Student: The target is an HDOD domain-containing protein from Gammaproteobacteria: MSLNSLFEHIHQLPSVPAVVTELIASLDNDKISIHRVSTTIHKDPNLSLKLLRSANSVRYGMGRNVATIDDALLLLGFDRVRMLVIASGMVGLLKEVPGLDRQAFWHESFMVANLSRTIVRHSQLQDLVPETAFTCGILHHVGSALMHIGHPETMRRIDALVAEGAPRAELEADQFGYTFCEVGAELGRRWRFPEAICNALTYQGKPLESVPFSAYAAVVHLAIGLYHNIANGRREEHALGEMPRDVRRPLALDLLSLYEEILQVMRTDNELDVFLD

The starting minibinder is: SKSDEEVREAIYKYFKGTDEFQDIDDVFLKYLAFKEEVGVNFLDYEDEFLSMLDEETKELYENIVKPLIEQ

Modelled complex:
Amino acid sequence: MSLNSLFEHIHQLPSVPAVVTELIASLDNDKISIHRVSTTIHKDPNLSLKLLRSANSVRYGMGRNVATIDDALLLLGFDRVRMLVIASGMVGLLKEVPGLDRQAFWHESFMVANLSRTIVRHSQLQDLVPETAFTCGILHHVGSALMHIGHPETMRRIDALVAEGAPRAELEADQFGYTFCEVGAELGRRWRFPEAICNALTYQGKPLESVPFSAYAAVVHLAIGLYHNIANGRREEHALGEMPRDVRRPLALDLLSLYEEILQVMRTDNELDVFLD
Amino acid sequence: SKSDEEVREAIYKYFKGTDEFQDIDDVFLKYLAFKEEVGVNFLDYEDEFLSMLDEETKELYENIVKPLIEQ
Repeated sequence: MSLNSLFEHIHQLPSVPAVVTELIASLDNDKISIHRVSTTIHKDPNLSLKLLRSANSVRYGMGRNVATIDDALLLLGFDRVRMLVIASGMVGLLKEVPGLDRQAFWHESFMVANLSRTIVRHSQLQDLVPETAFTCGILHHVGSALMHIGHPETMRRIDALVAEGAPRAELEADQFGYTFCEVGAELGRRWRFPEAICNALTYQGKPLESVPFSAYAAVVHLAIGLYHNIANGRREEHALGEMPRDVRRPLALDLLSLYEEILQVMRTDNELDVFLD
Repeated sequence: SKSDEEVREAIYKYFKGTDEFQDIDDVFLKYLAFKEEVGVNFLDYEDEFLSMLDEETKELYENIVKPLIEQ
């Protein structure tokens, strides 16, 4: 009810580019053709240019110019290209947002996305899709951006209290009767994203409350904790040791290979920053 | 480098309450934190570490974790 009131006051909710919606929908069913996706990307000059700039970064193509989308697909693979297009499309949806540092907001989204994907890559569960986890990570706090648009002064006060250590979810629930988690899930439903993604957004703060259990909510929950601990100066090995046992165990993680990849993700992953320029 | 006593104190700090370490993942996470922070060859102190573990956990350590450490 009050959640619908927030959305009614925001008359110009941006549309997700059609290729981004198709790519997100393809995460669950593999019905999308690589050729059709390449053709659709070719028709979108902004996505094509950003993808080509990412493919030409020092990380991917040292001393090499990638001039076409087909070359980018060959160099990076379809799964990587899909994640880059989703990230690029999501950054473009939210323009100036009162009280949010755009660079810090999206940097956290990118880091949580990469950590979420990494956690899934090192899970022994066979039904998890790394790109779905990446998408959940990109989206994990998008509801906060909308709440800042709809309630700028209230959100500024809440942010100040959170910076002093107050629990955000309690403050938001007391003030609004909902949190950024529910707002993000409703955005996902309005954008017609898969229910698995919307459920992950709902339960990311309380993954053990999901019935049935949402592995993607658990993955995002762990990724958020890892990011914040490491960003606050904890070493990667200690951040891993602080993961909630009841949340990580159902994911059947290979902890050695996870640790090794997290070191790389936290130290060298700047590929998504090109979308903030 | 650290003295033997400093290393033994660190072993007790990281592995205290090993009867809670029936999960091999918890043993590995504690080993990982010890290795990166203390910086000594853990295997030189292996007997002291094993003395903190129950028999089932010793077997899991030897079959799963120790081969990874020795890489």

Tutor: All the structures and binding outcomes here are computed by a model rather than measured.

Student: The first step is L29→F. This leucine, on the binder's second helix, rests against the target's L240, G241 and L255. What does an aromatic ring do there?

Tutor: The swap is predicted to be damaging, so leucine stays. The variant has no reliable modelled placement on the target, leaving no new contacts to inspect. Both side chains are hydrophobic, so the trouble may be the ring's size and shape.

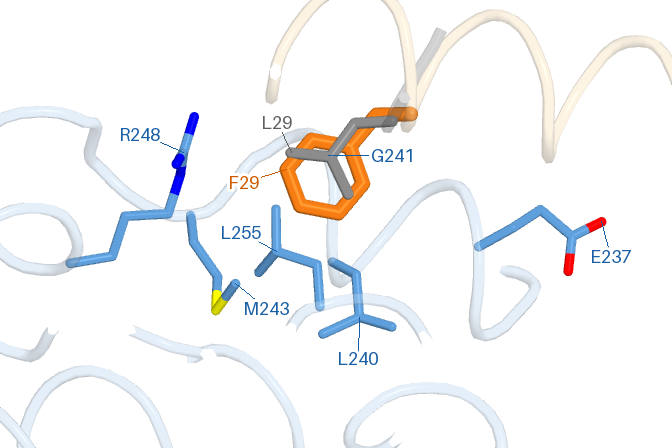
Close-up of L29→F, with the old side chain gray, the new one orange and target residues, including L240, G241 and L255, blue. These views use one predicted model apiece and draw its polar contacts as dashes; only those that persist from model to model count as bonds in the text.

Student: One turn along the helix, the binder's L32 lies against the target's E237 and Y259. How about L32→W?

Tutor: That is also predicted to be damaging, and we keep the starting design. The modelled complex is again uncertain. Tryptophan may be too bulky to sit beside those two target residues.

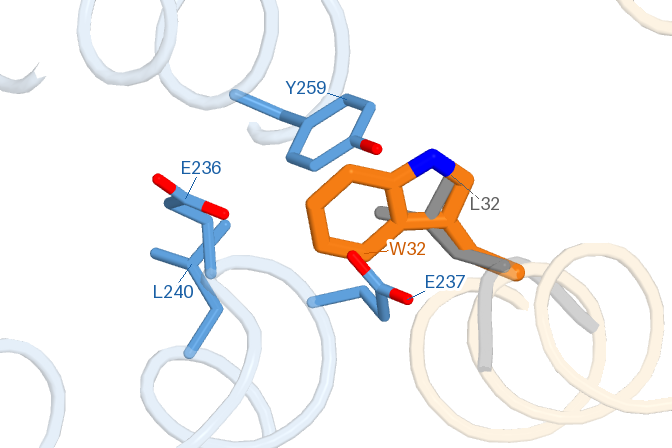
L32→W laid onto the earlier design's pose, with target residues E236, E237, L240 and Y259.

Student: Next door, the binder's A33 only grazes the target's E237 and H238. What happens with A33→G?

Tutor: Losing the methyl group is predicted to be damaging, so alanine remains. No dependable binding arrangement emerges. Glycine gives up a small contact and makes a helix more flexible, and either could matter.

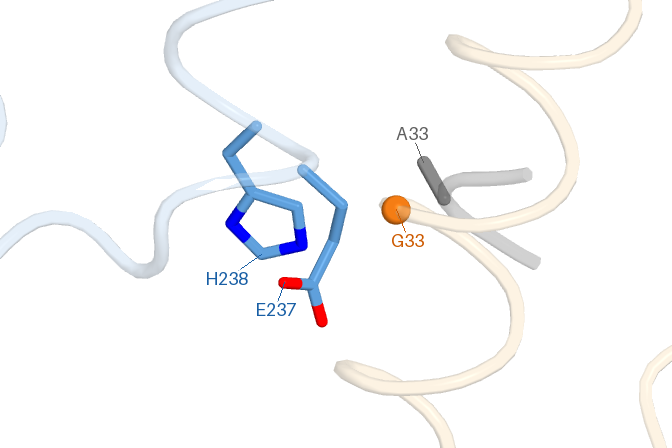
A33→G beside target residues E237 and H238.

Student: On the same helix, the binder's D25 forms a salt bridge with the target's R248 and touches its L255. How does D25→F fare?

Tutor: It is predicted to be tolerated, with no real change, and is not carried forward. The binder shifts, and the ring settles against the target's L255 and L256. The binder's Y12 now reaches target L256, while its Q22 meets target D254 and hydrogen bonds to the backbone of L255. However, the binder's D26 loses its salt bridge to target R245, and its F28 leaves both target leucines. The gains and losses plausibly cancel.

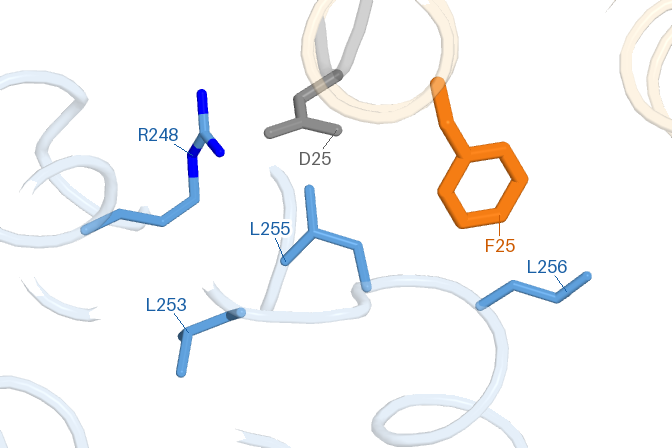
D25→F with target residues R248, L253, L255 and L256.

Student: The binder's D26 makes salt bridges with the target's R245 and R248. What does D26→A do?

Tutor: The swap is predicted to be strongly advantageous, giving a new best design so far. Alanine itself only brushes the target's G241, R248 and L255, but the binder repositions. Its R8, on the first helix, gains a salt bridge with target E260 and contact with L256, and its F21 meets target D254. Some contacts go, including the bridge from binder D25 to target R248. A small, neutral side chain probably allows a better overall fit, worth more than the salt bridges given up.

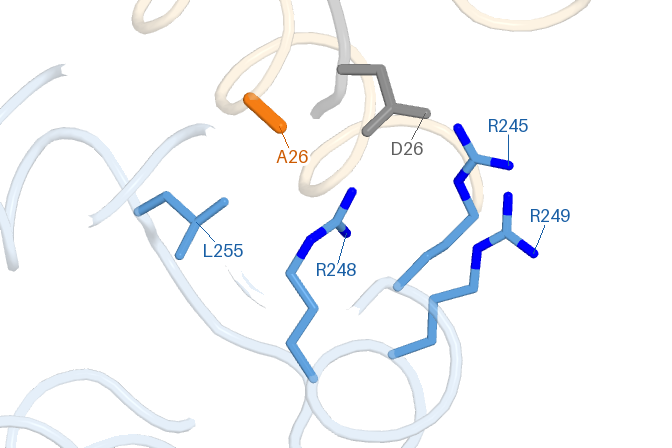
D26→A with target residues R245, R248, R249 and L255.

Student: With A26 in place, the next step is D23→E. This aspartate, also on the second helix, pairs with the target's R248 and R249.

Tutor: That is predicted to be severely damaging, so D23 stays. The variant cannot be placed on the target with confidence. Glutamate keeps the charge and adds just one methylene, which suggests that pairing with these arginines depends on reach and geometry as well as charge.

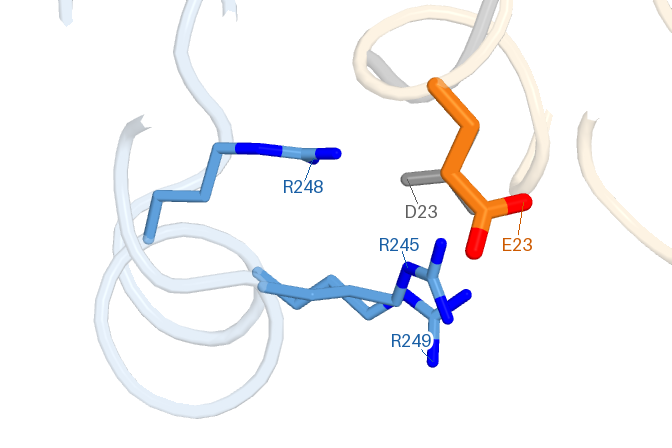
D23→E laid onto the earlier design's pose, with target residues R245, R248 and R249.

Student: What about Q22→E? The binder's Q22 hydrogen bonds to the target's backbone at R248 and R249 and to the R248 side chain, and lies against R249, A252 and L253.

Tutor: This too is predicted to be very damaging, and glutamine is retained. The glutamate makes a salt bridge with target R248, bonds to the backbone of L253 and touches R248, R249 and L255, but the original backbone bonds are gone. Glutamine's amide can donate hydrogen bonds to backbone carbonyls, whereas a carboxylate cannot. The new salt bridge apparently fails to compensate.

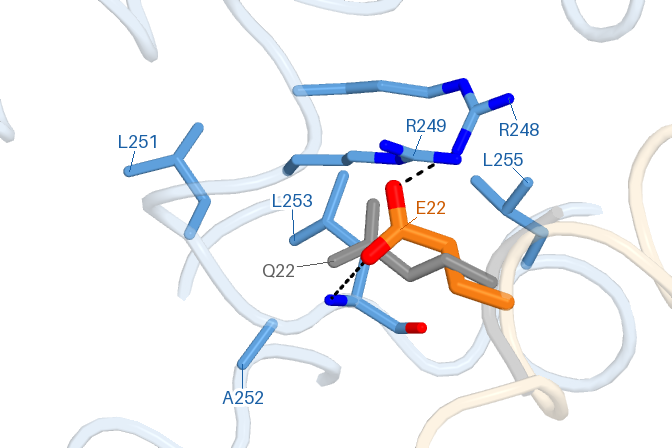
Q22→E among target residues R248, R249, A252, L253 and L255.

Student: Over on the binder's fourth helix, T57 hydrogen bonds to the target's R245. How does T57→D turn out?

Tutor: It is predicted to be advantageous and joins A26 in the best design so far. Aspartate forms a salt bridge with that same arginine, although the binder's K30 loses a hydrogen bond to the backbone of target G241. The added charge attraction likely outweighs that loss.

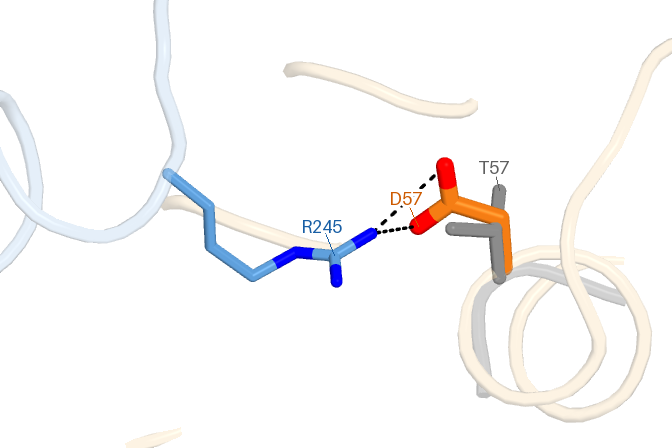
T57→D beside target residue R245.

Student: Back on the second helix, A26 makes only light contact with the target's G241, R248 and L255. What comes of A26→M?

Tutor: Methionine is predicted to be damaging, so we keep alanine. The longer side chain presses against the target's L240, G241, R248 and L255. Meanwhile, the binder's L29 loses target L255, its I11 loses target L256, and its Q22 trades target A252 for L255. Filling this space may disturb the surrounding fit, consistent with alanine also outranking the larger aspartate.

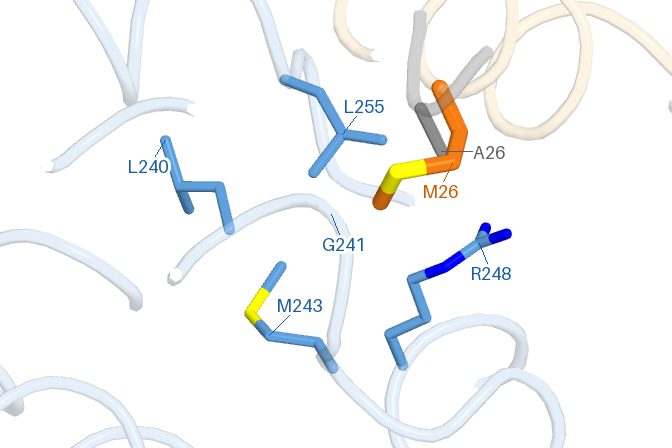
A26→M with target residues L240, G241, R248 and L255.

Student: The next swap is D57→S, at the binder aspartate that bridges to the target's R245.

Tutor: The prediction is that it is damaging, and D57 stays. Serine makes a hydrogen bond to the arginine, much as threonine does. Both neutral hydroxyl side chains rank below aspartate, supporting the idea that negative charge is what helps here.

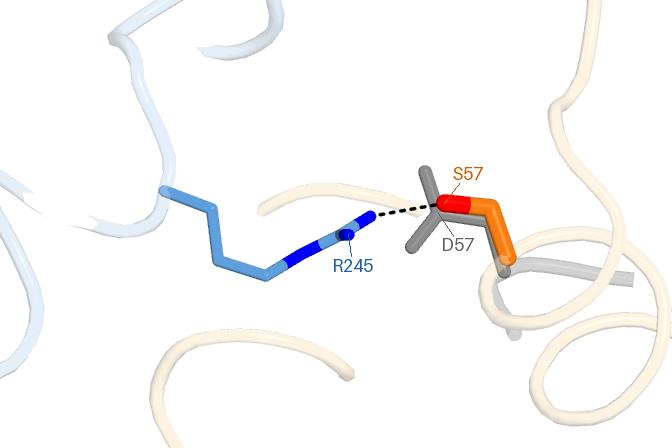
D57→S beside target residue R245.

Student: In the best design so far, the binder's A33 sits against the target's E237 and H238. What does A33→M bring?

Tutor: It is predicted to be highly damaging and is dropped. Methionine touches the same two residues. The binder's E36 gains a salt bridge with target R235 but also approaches the negatively charged E237, and binder I11 loses target L256. These changes do not clearly explain so large an effect. With glycine also unfavorable, the position seems to suit a small side chain that supports the helix.

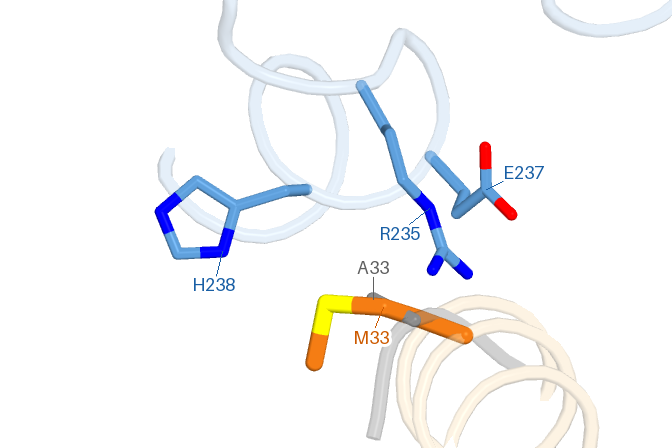
A33→M with target residues R235, E237 and H238.

Student: The binder's D25 now touches the target's L255 and L256 and hydrogen bonds to their backbone, with the like charge of target D254 close by. How does D25→K do?

Tutor: Lysine is predicted to be severely damaging, leaving the best design so far unchanged. There is no trustworthy arrangement to read contacts from. Lysine might attract target D254, but its side chain cannot accept hydrogen bonds from the backbone, and the target's nearby R248 might repel it.

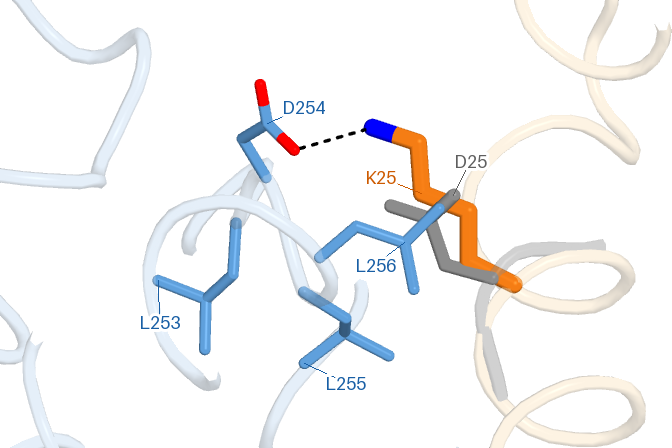
D25→K with target residues L253, D254, L255 and L256.

Student: And D25→Q, replacing that same aspartate beside the target's D254, L255 and L256?

Tutor: This one is predicted to be advantageous, so Q25 is carried forward with A26 and D57. Glutamine still touches both target leucines and keeps the backbone hydrogen bond to L256. It probably relieves repulsion from target D254 while remaining able to accept a hydrogen bond, unlike lysine. Phenylalanine also removes the charge, but it cannot make that bond, and its even result comes from before the repositioning with A26.

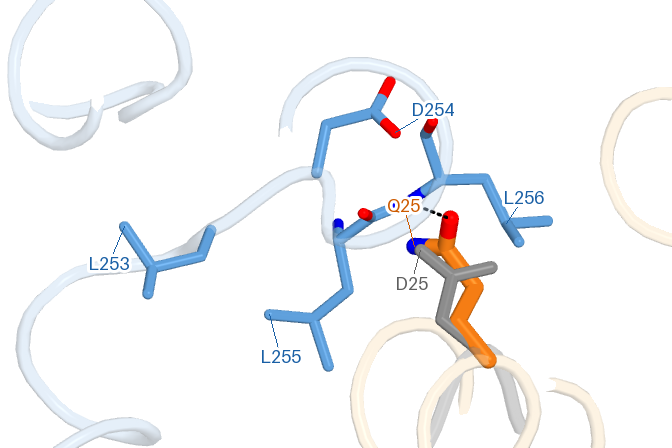
D25→Q with target residues L253, D254, L255 and L256.

Student: The binder's L29 now nestles among the target's E237, L255, L256 and Y259. What is the effect of L29→R?

Tutor: It is predicted to be very damaging, so leucine holds its place. Of those partners, arginine keeps only Y259. The binder's Y12 also loses its bond to the backbone of target S257, its Q25 loses target L255, and its A33 loses target H238. A long, charged side chain likely suits this largely hydrophobic patch poorly, and the phenylalanine result suggests that shape matters too.

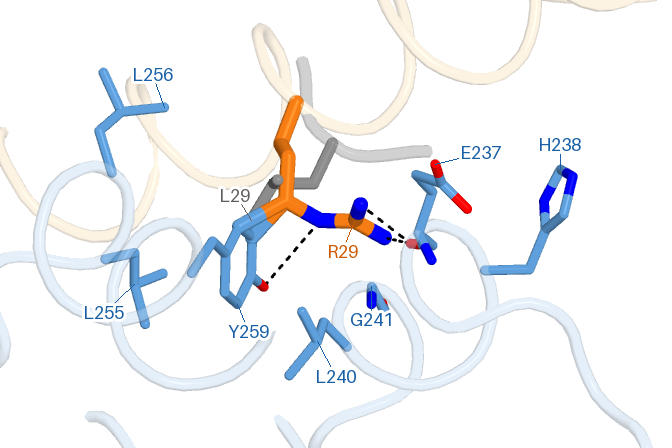
L29→R among target residues including E237, L255, L256 and Y259.

Student: In the current arrangement, the binder's L32 just skims the target's E237. What about L32→N?

Tutor: Asparagine is predicted to be tolerated, ranking about level, and the design keeps leucine. The new side chain likewise skims target E237, while the binder's L29 gains contact with target L240. Position 32 seems peripheral in this arrangement. The tryptophan swap involves much more bulk and the starting arrangement, where this position sits more snugly against the target.

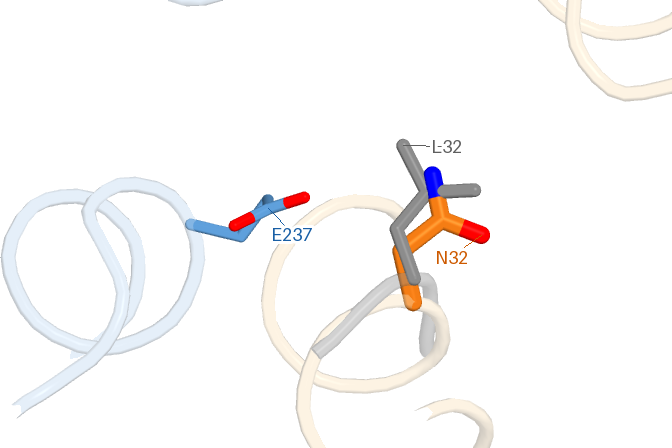
L32→N beside target residue E237.

Student: Which design comes out best overall?

Tutor: The one combining D25→Q, D26→A and T57→D. Its predicted binding is far better than the start's, and its interface is modelled with confidence. Its sequence is: SKSDEEVREAIYKYFKGTDEFQDIQAVFLKYLAFKEEVGVNFLDYEDEFLSMLDEEDKELYENIVKPLIEQ

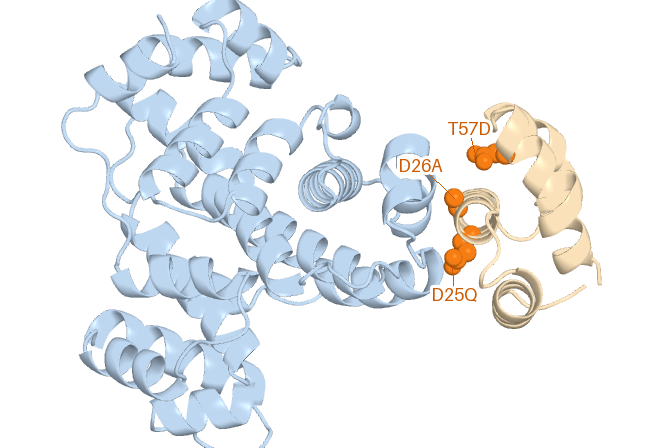
The whole final complex, with the target pale blue, the binder pale orange and the side chains that differ from the start as orange spheres.

Student: So what does this target want from a binder?

Tutor: The predictions favor well-placed acidic side chains facing the target's arginines. The binder's D23 pairs with target R248 and R249, and its D57 with target R245, supported by binder D54 and E56, which these steps leave untested. Along the target's backbone, they favor neutral, hydrogen-bonding glutamines at binder positions 22 and 25.

For packing, they favor leucine at binder position 29, against the target's L255, L256 and Y259, and small alanines at binder positions 26 and 33. The binder's R8, Y12 and F28, also untested, add contacts around target L256, while binder position 32 accepts leucine or asparagine.

On the binder, the predictions argue against a negative charge at 22, a longer acid at 23, lysine at 25, phenylalanine or arginine at 29, extra bulk at 26, 32 or 33, and glycine at 33. They appear to favor a salt bridge only where it preserves the backbone hydrogen bonds and the overall fit.